Designing a minibinder against a carboxymuconolactone decarboxylase-like protein

How does a small helical protein grip a surface that mixes oily side chains with polar and charged ones? That is the problem at this site on a carboxymuconolactone decarboxylase-like domain-containing protein from Gammaproteobacteria. Burying nonpolar surface generally helps binding, but polar groups buried along with it need partners to replace the water they lose. Every structure and binding effect described here is computed, and none has been measured.

Target sequence: MMLDARIDQENLLKNILLNTPGLDKESIIFSAWAAVYTVQSTYVENLVESWIGKPAQEQKRAILFSVARMGVTNPYFVSRQYLDVNAGGTLEALNFRSFDEIKVANEAAYHYACIAVSVINGGHMCLRSHAMSLLNSGATDENIDAVMRLGAVCHSLAKLEFSFDK

Starting binder, 63 residues: RRLTRGERYLRMFLDYFFGRADQFGMPKARARRVARRALPALARRQGVRDPRLLERLIDENLR

The binder meets the target's helices and loops with its first two helices. Each design is built from and compared with the template, the best binder up to that point, and changes always refer to binder positions.

1. What happens with F17M+R20T+F24W, all in the first helix? The calculation strongly favors this design, and it becomes the template. Binder Phe24 lay against target Phe99, Glu107, Tyr110 and His111; the larger Trp24 trades His111 for the loop residues Val104 and Ala105. Binder Thr20 gives up the hydrogen bonds Arg20 made to target Ser129, His130 and Ser133, and Met17 only grazes target Ser129, whereas Phe17 rested on Met132. Binder Tyr9 also gains a hydrogen bond to target His124. The broader ring is a plausible source of the gain, but the changes arrive together and share the credit.

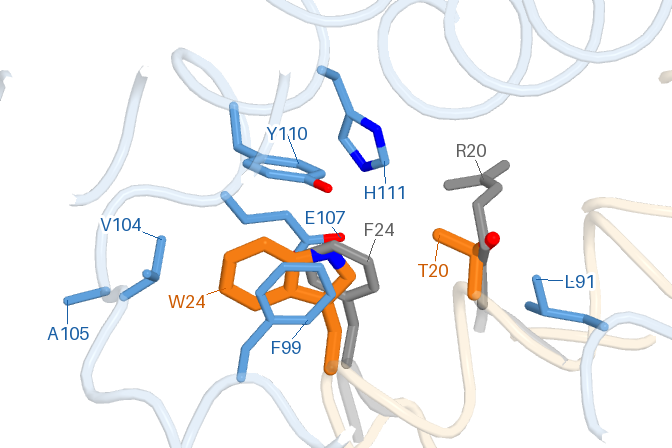
F24W and R20T near target Leu91, Phe99, Val104, Ala105 and Tyr110, with old side chains in gray, new ones in orange and target residues in blue. Throughout, dashed lines are the polar contacts of just the one model drawn; the description keeps to bonds found in a majority of the models.

2. How does F13Q+A38L+R45E fare across the first two helices? It underperforms badly in silico. In the template, binder Phe13 covers target Met125, Arg128 and Ser129, Ala38 sits against target Met132, and Arg45 lies near the like charge of target Arg128. The variant has no reliable placement, so its contacts cannot be read. Losing the aromatic ring or crowding Met132 with leucine could each be responsible.

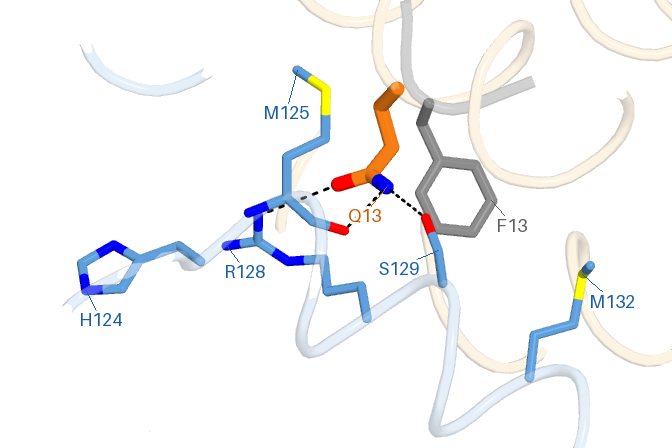
F13Q beside target Met125, Arg128, Ser129 and Met132.

3. What about R8L+M17A+L42R? The combination is predicted to be highly deleterious, and no dependable complex emerges. Leucine cannot keep the salt bridge from binder Arg8 to target Asp84, and Arg42 brings positive charge to where binder Leu42 leaned on target Arg128. Both are reasonable suspects, while binder Met17 had little contact to lose.

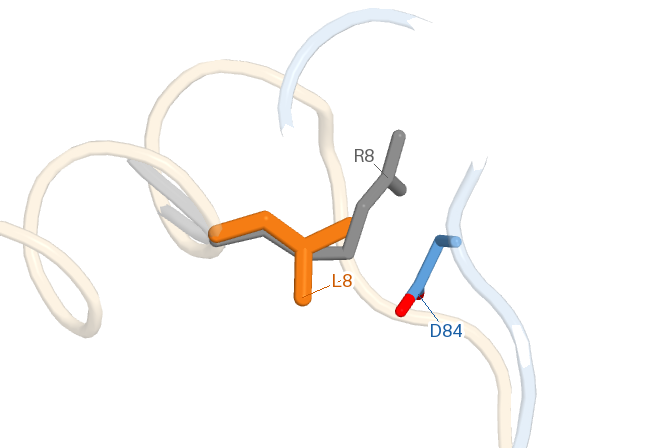
R8L near target Asp84, with the variant laid onto the earlier design's pose.

4. What does Q23F do on its own in the first helix? It is strongly disfavored by the calculation. Binder Gln23 nestles against target Phe99, and their backbones share a hydrogen bond. Phe23 keeps neither interaction and merely brushes target Ser133. Binder Trp24 also loses target Val104, and Tyr9 loses target His124. Phenylalanine has the same backbone as glutamine, so the missing bond suggests that the ring shifts how the binder sits.

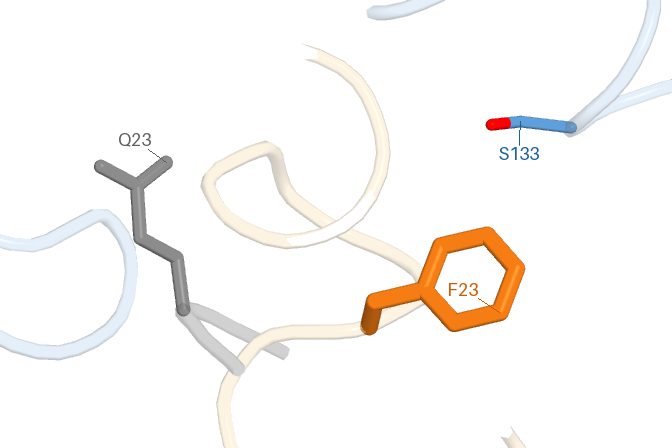
Q23F near target Ser133, with the old binder laid onto the new pose.

5. Where does T20I+Q23E+W24F lead? This design underperforms the template in silico. Binder Ile20 settles against target Leu91 and His130, which Thr20 hardly reached. However, Glu23 loses the backbone hydrogen bond to target Phe99, and Phe24 exchanges target Val104 and Ala105 for His111. The weaker hold on this loop probably outweighs the added packing.

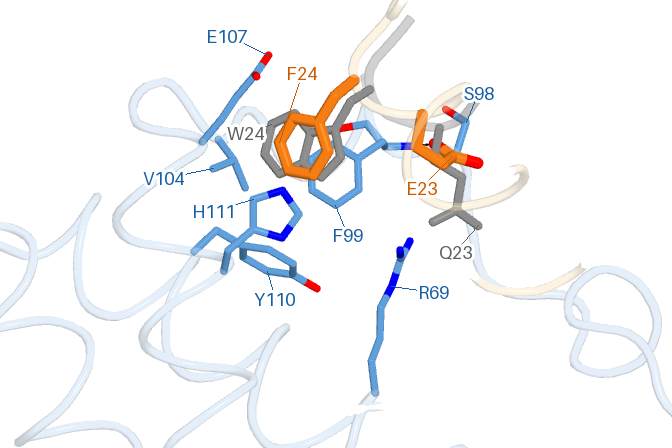
W24F and Q23E among target Arg69, Phe99, Val104, Tyr110 and His111.

6. How does the first helix respond to F13I+D15E+Y16W? The prediction is sharply deleterious, with no trustworthy pose. Binder Tyr16 normally fits among target Thr73, Phe77, Leu91, Met125, Cys126, Ser129 and His130, hydrogen bonding to the last. Tryptophan may be too large for that pocket. Yet the design also removes binder Phe13's ring and lengthens Asp15, which bonds to the backbone of target Leu91, so the cause remains open.

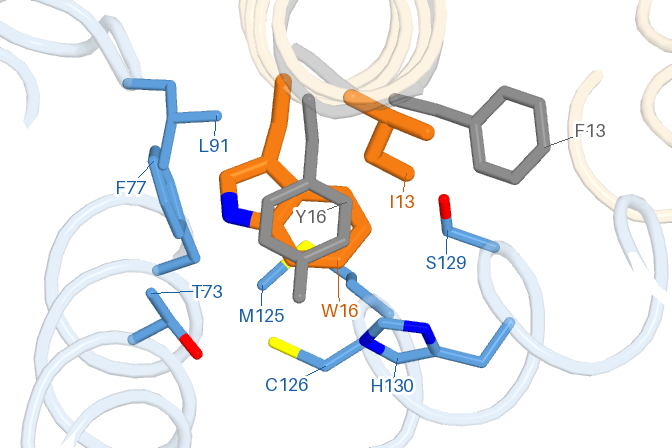
Y16W and F13I with target Thr73, Phe77, Leu91, Met125 and His130.

7. What follows from A38S+L53F+N61Q, in the second and third helices? The design outperforms the template in silico, and all three changes are kept. Binder Ser38 preserves alanine's contact with target Met132 and adds a hydrogen bond to target Asn136, although binder Tyr9 loses target His124. Positions 53 and 61 make no lasting contact before or after. The new hydroxyl offers a tidy explanation, but the third-helix changes could act through the binder's fold.

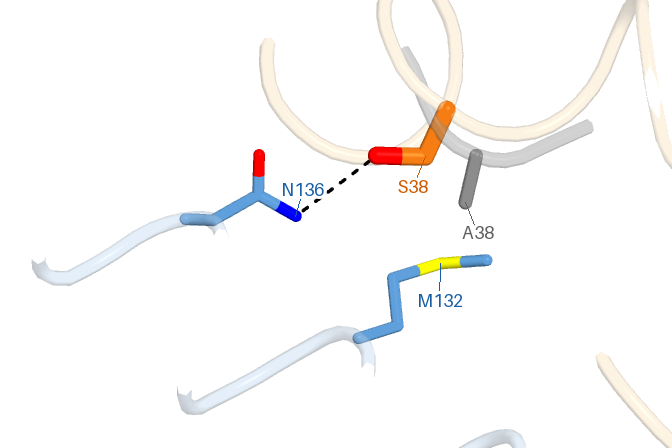
A38S beside target Met132 and Asn136.

8. What is the effect of Y16D+L42R+R45Q? The calculation disfavors it heavily and cannot place the binder with confidence. Aspartate would leave the pocket of binder Tyr16 underfilled and put a charge among largely nonpolar walls. Gln45 removes a positive charge near target Arg128, but Arg42 introduces another. Either the pocket change or that new charge could explain the result.

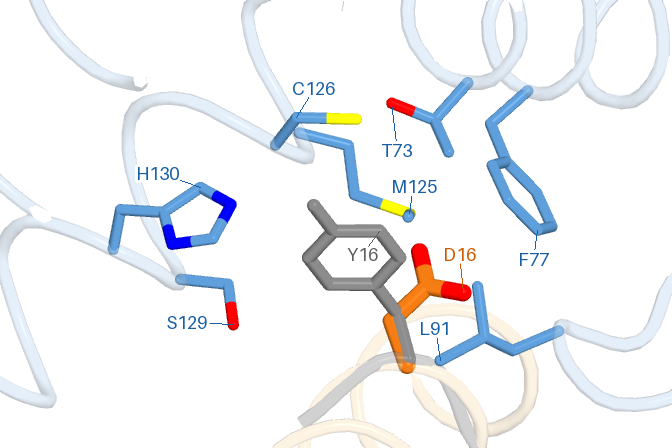
Y16D among target Thr73, Phe77, Leu91, Met125 and His130, with the variant laid onto the earlier design's pose.

9. How does M12Q+Q23E+W24F compare? It underperforms by a wide margin in silico. Binder Met12 spans target Phe77, Arg80, Gln81 and Met125, whereas Gln12 retains only Arg80. Glu23 gains a salt bridge to target Arg69 but loses the backbone bond to Phe99, and Phe24 loses target Ala105. The new charge pair apparently cannot repay these losses.

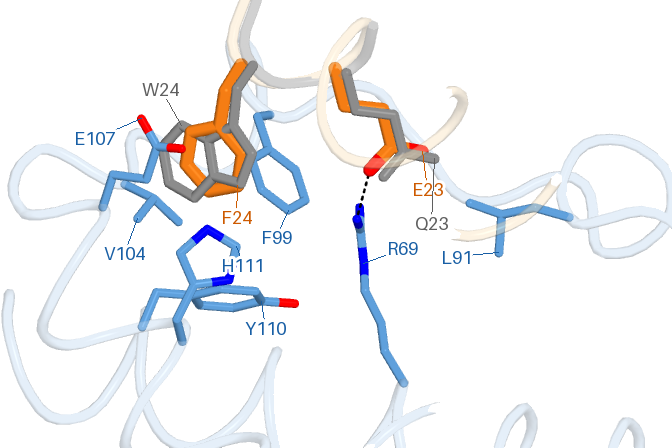
W24F and Q23E near target Arg69, Phe99, Val104 and Tyr110.

10. What comes of Y9F, which removes a hydroxyl from the first helix? It is predicted to be neutral, so the template stays. Binder Phe9 rests on target Gln81 and Met125 just as Tyr9 does, and binder Leu39 picks up contact with target Met132. In this template the ring seems to do the work.

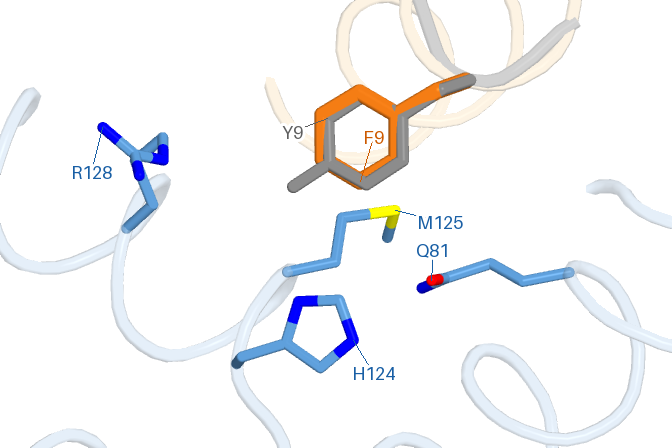
Y9F with target Gln81, His124, Met125 and Arg128.

11. And L62F, near the end of the third helix? This change is favored by the calculation and joins the template. Neither leucine nor phenylalanine steadily touches the target, and binder Val34 and Arg37 actually lose their interactions with target Asn136. The contacts do not explain the gain; an effect on the binder's own packing is possible.

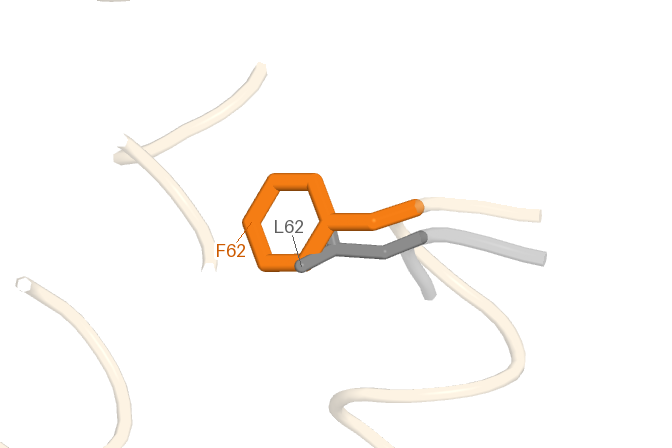
L62F, with no target residue close enough to be drawn.

12. What does F13Y+W24F+L39V produce? A strongly deleterious effect is predicted. Binder Tyr13 loses the contact Phe13 has with target Met132, Phe24 lets go of target Val104 and Ala105, and Val39 loses leucine's faint touch on Met132. Elsewhere, binder Met12 leaves target Phe77 and Met125, and Tyr9 loses the hydrogen bond it now makes to target Arg128. New contacts with target His124 and Asn136 evidently do not compensate.

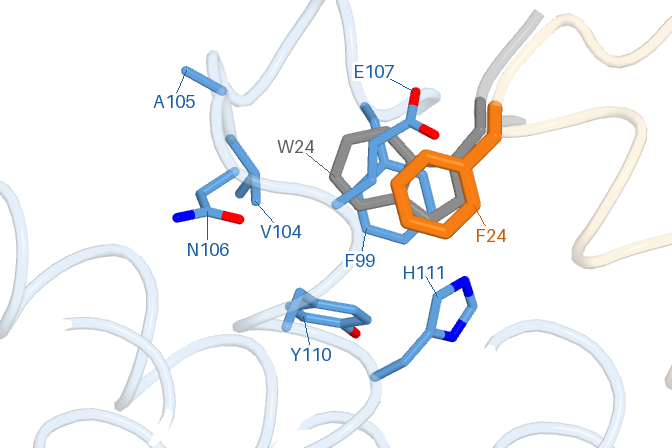
W24F among target Phe99, Val104, Ala105, Tyr110 and His111.

13. What happens when R45E alone reverses a charge in the second helix? The predicted effect is neutral, and the template keeps arginine. Binder Glu45 turns a like-charge encounter with target Arg128 into a salt bridge, but binder Tyr9 loses its hydrogen bond to that same residue. The two effects may cancel. This also suggests that R45E was not the main problem in design 2.

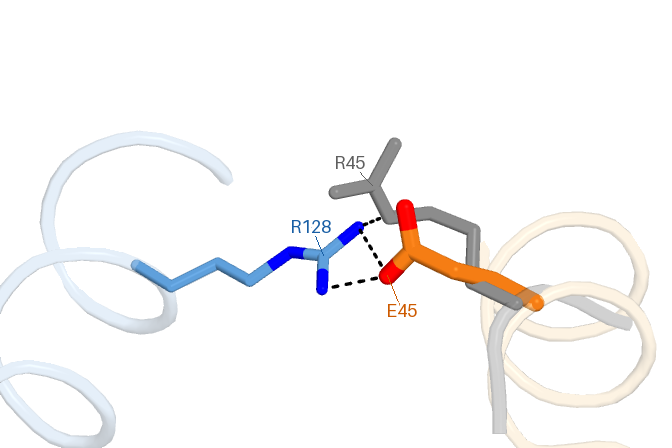
R45E beside target Arg128.

14. How does R8K+M12Q+S38N turn out? The calculation disfavors it. Binder Lys8 keeps the salt bridge to target Asp84 but lacks arginine's packing there. Gln12 stays on target Phe77 and Met125 and hydrogen bonds to Gln81, yet no longer packs against Arg80 or Gln81. Asn38 keeps target Met132 and bonds to Asn136, which Ser38 no longer does in this template. The added hydrogen bonds seem a poor trade for the lost packing.

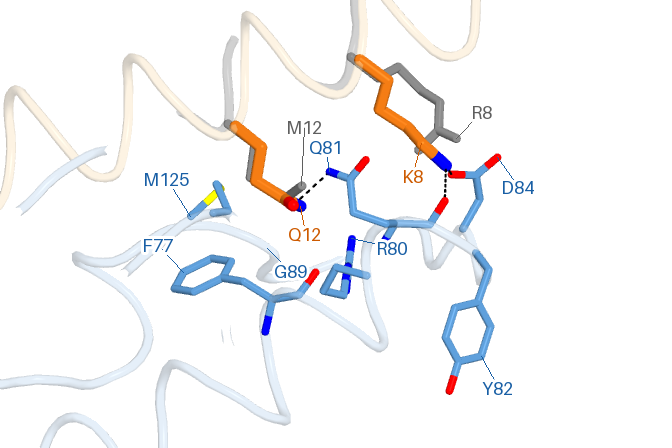
M12Q and R8K near target Phe77, Arg80, Gln81, Asp84 and Met125.

15. What results from Y9F+Y16F+W24F, three aromatic swaps? The design underperforms severely in silico. Binder Phe16 still occupies the pocket and even reaches target Met70, but cannot hydrogen bond to His130. Phe9 loses the bond to target Arg128, Phe24 loses target Ala105, and Met12 withdraws from target Phe77 and Met125, while Ser38 regains its bond to target Asn136. Since Y9F was tolerated in an earlier template, positions 16 and 24 are the likelier causes.

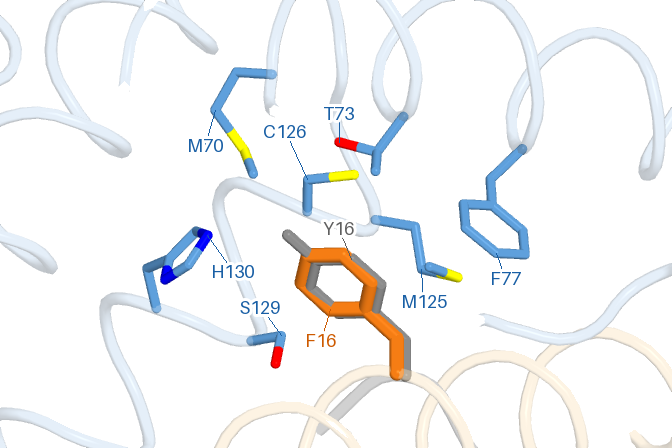
Y16F among target Met70, Thr73, Phe77, Met125 and His130.

16. What does W24Y do by itself? It is predicted to be strongly deleterious. Binder Tyr24 keeps target Phe99, Glu107 and Tyr110 but misses Val104 and Ala105. Binder Met12 again loses target Phe77 and Met125, although Ser38 bonds to target Asn136. This isolated change supports the inference that tryptophan's wide ring helps seat the whole helix: every smaller ring tried here also fails to reach Ala105.

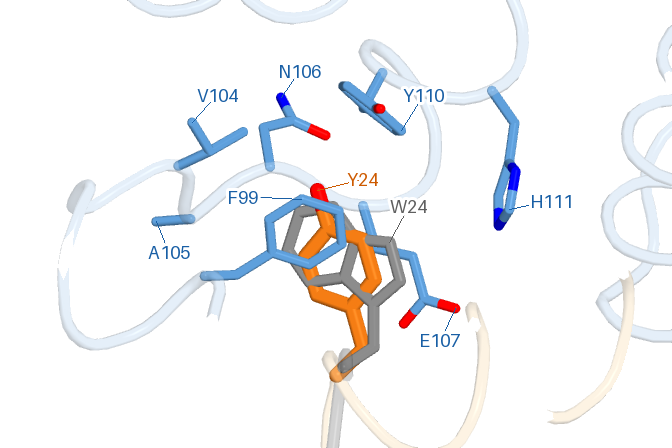
W24Y with target Phe99, Val104, Ala105, Glu107 and Tyr110.

The best binder overall is design 11, which carries F17M+R20T+F24W+A38S+L53F+N61Q+L62F. It far outperforms the starting binder in silico, and its interface is modelled with confidence.

Final sequence: RRLTRGERYLRMFLDYMFGTADQWGMPKARARRVARRSLPALARRQGVRDPRFLERLIDEQFR

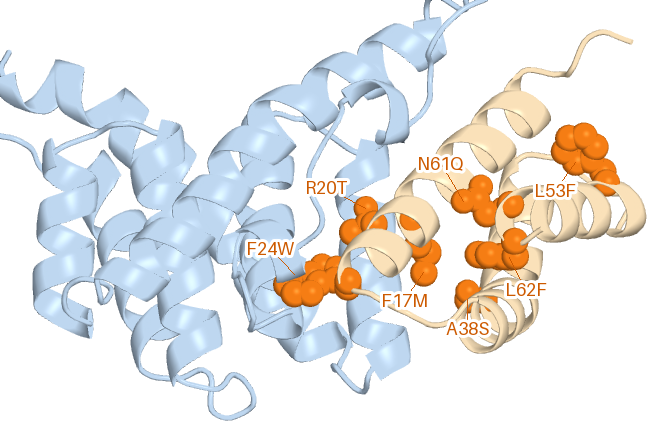
The whole final complex, with the target in pale blue, the binder in pale orange and side chains that differ from the start as orange spheres.

What does this target want? The predictions favor an interface carried by the binder's first helix, with tryptophan at 24 reaching target Val104 and Ala105, and glutamine at 23 lying along target Phe99. With evidence only from combined changes, they also favor tyrosine at 16 bonded to target His130, nonpolar Met12 and Phe13 around target Met125, and Arg8 and Asp15 paired with target Asp84 and the Leu91 backbone. Position 9 accepts tyrosine or phenylalanine in the template where it was tested alone.

On the binder's second helix, the predictions favor a small residue at 38 beside target Met132 and leucine at 42 against target Arg128, while 45 tolerates either charge. Phenylalanine at 62 is favored without touching the target. They argue against a smaller ring at 24 or phenylalanine at 23 and, less certainly, against arginine at 42, disturbing the pocket at 16, or giving up nonpolar packing for an extra polar contact.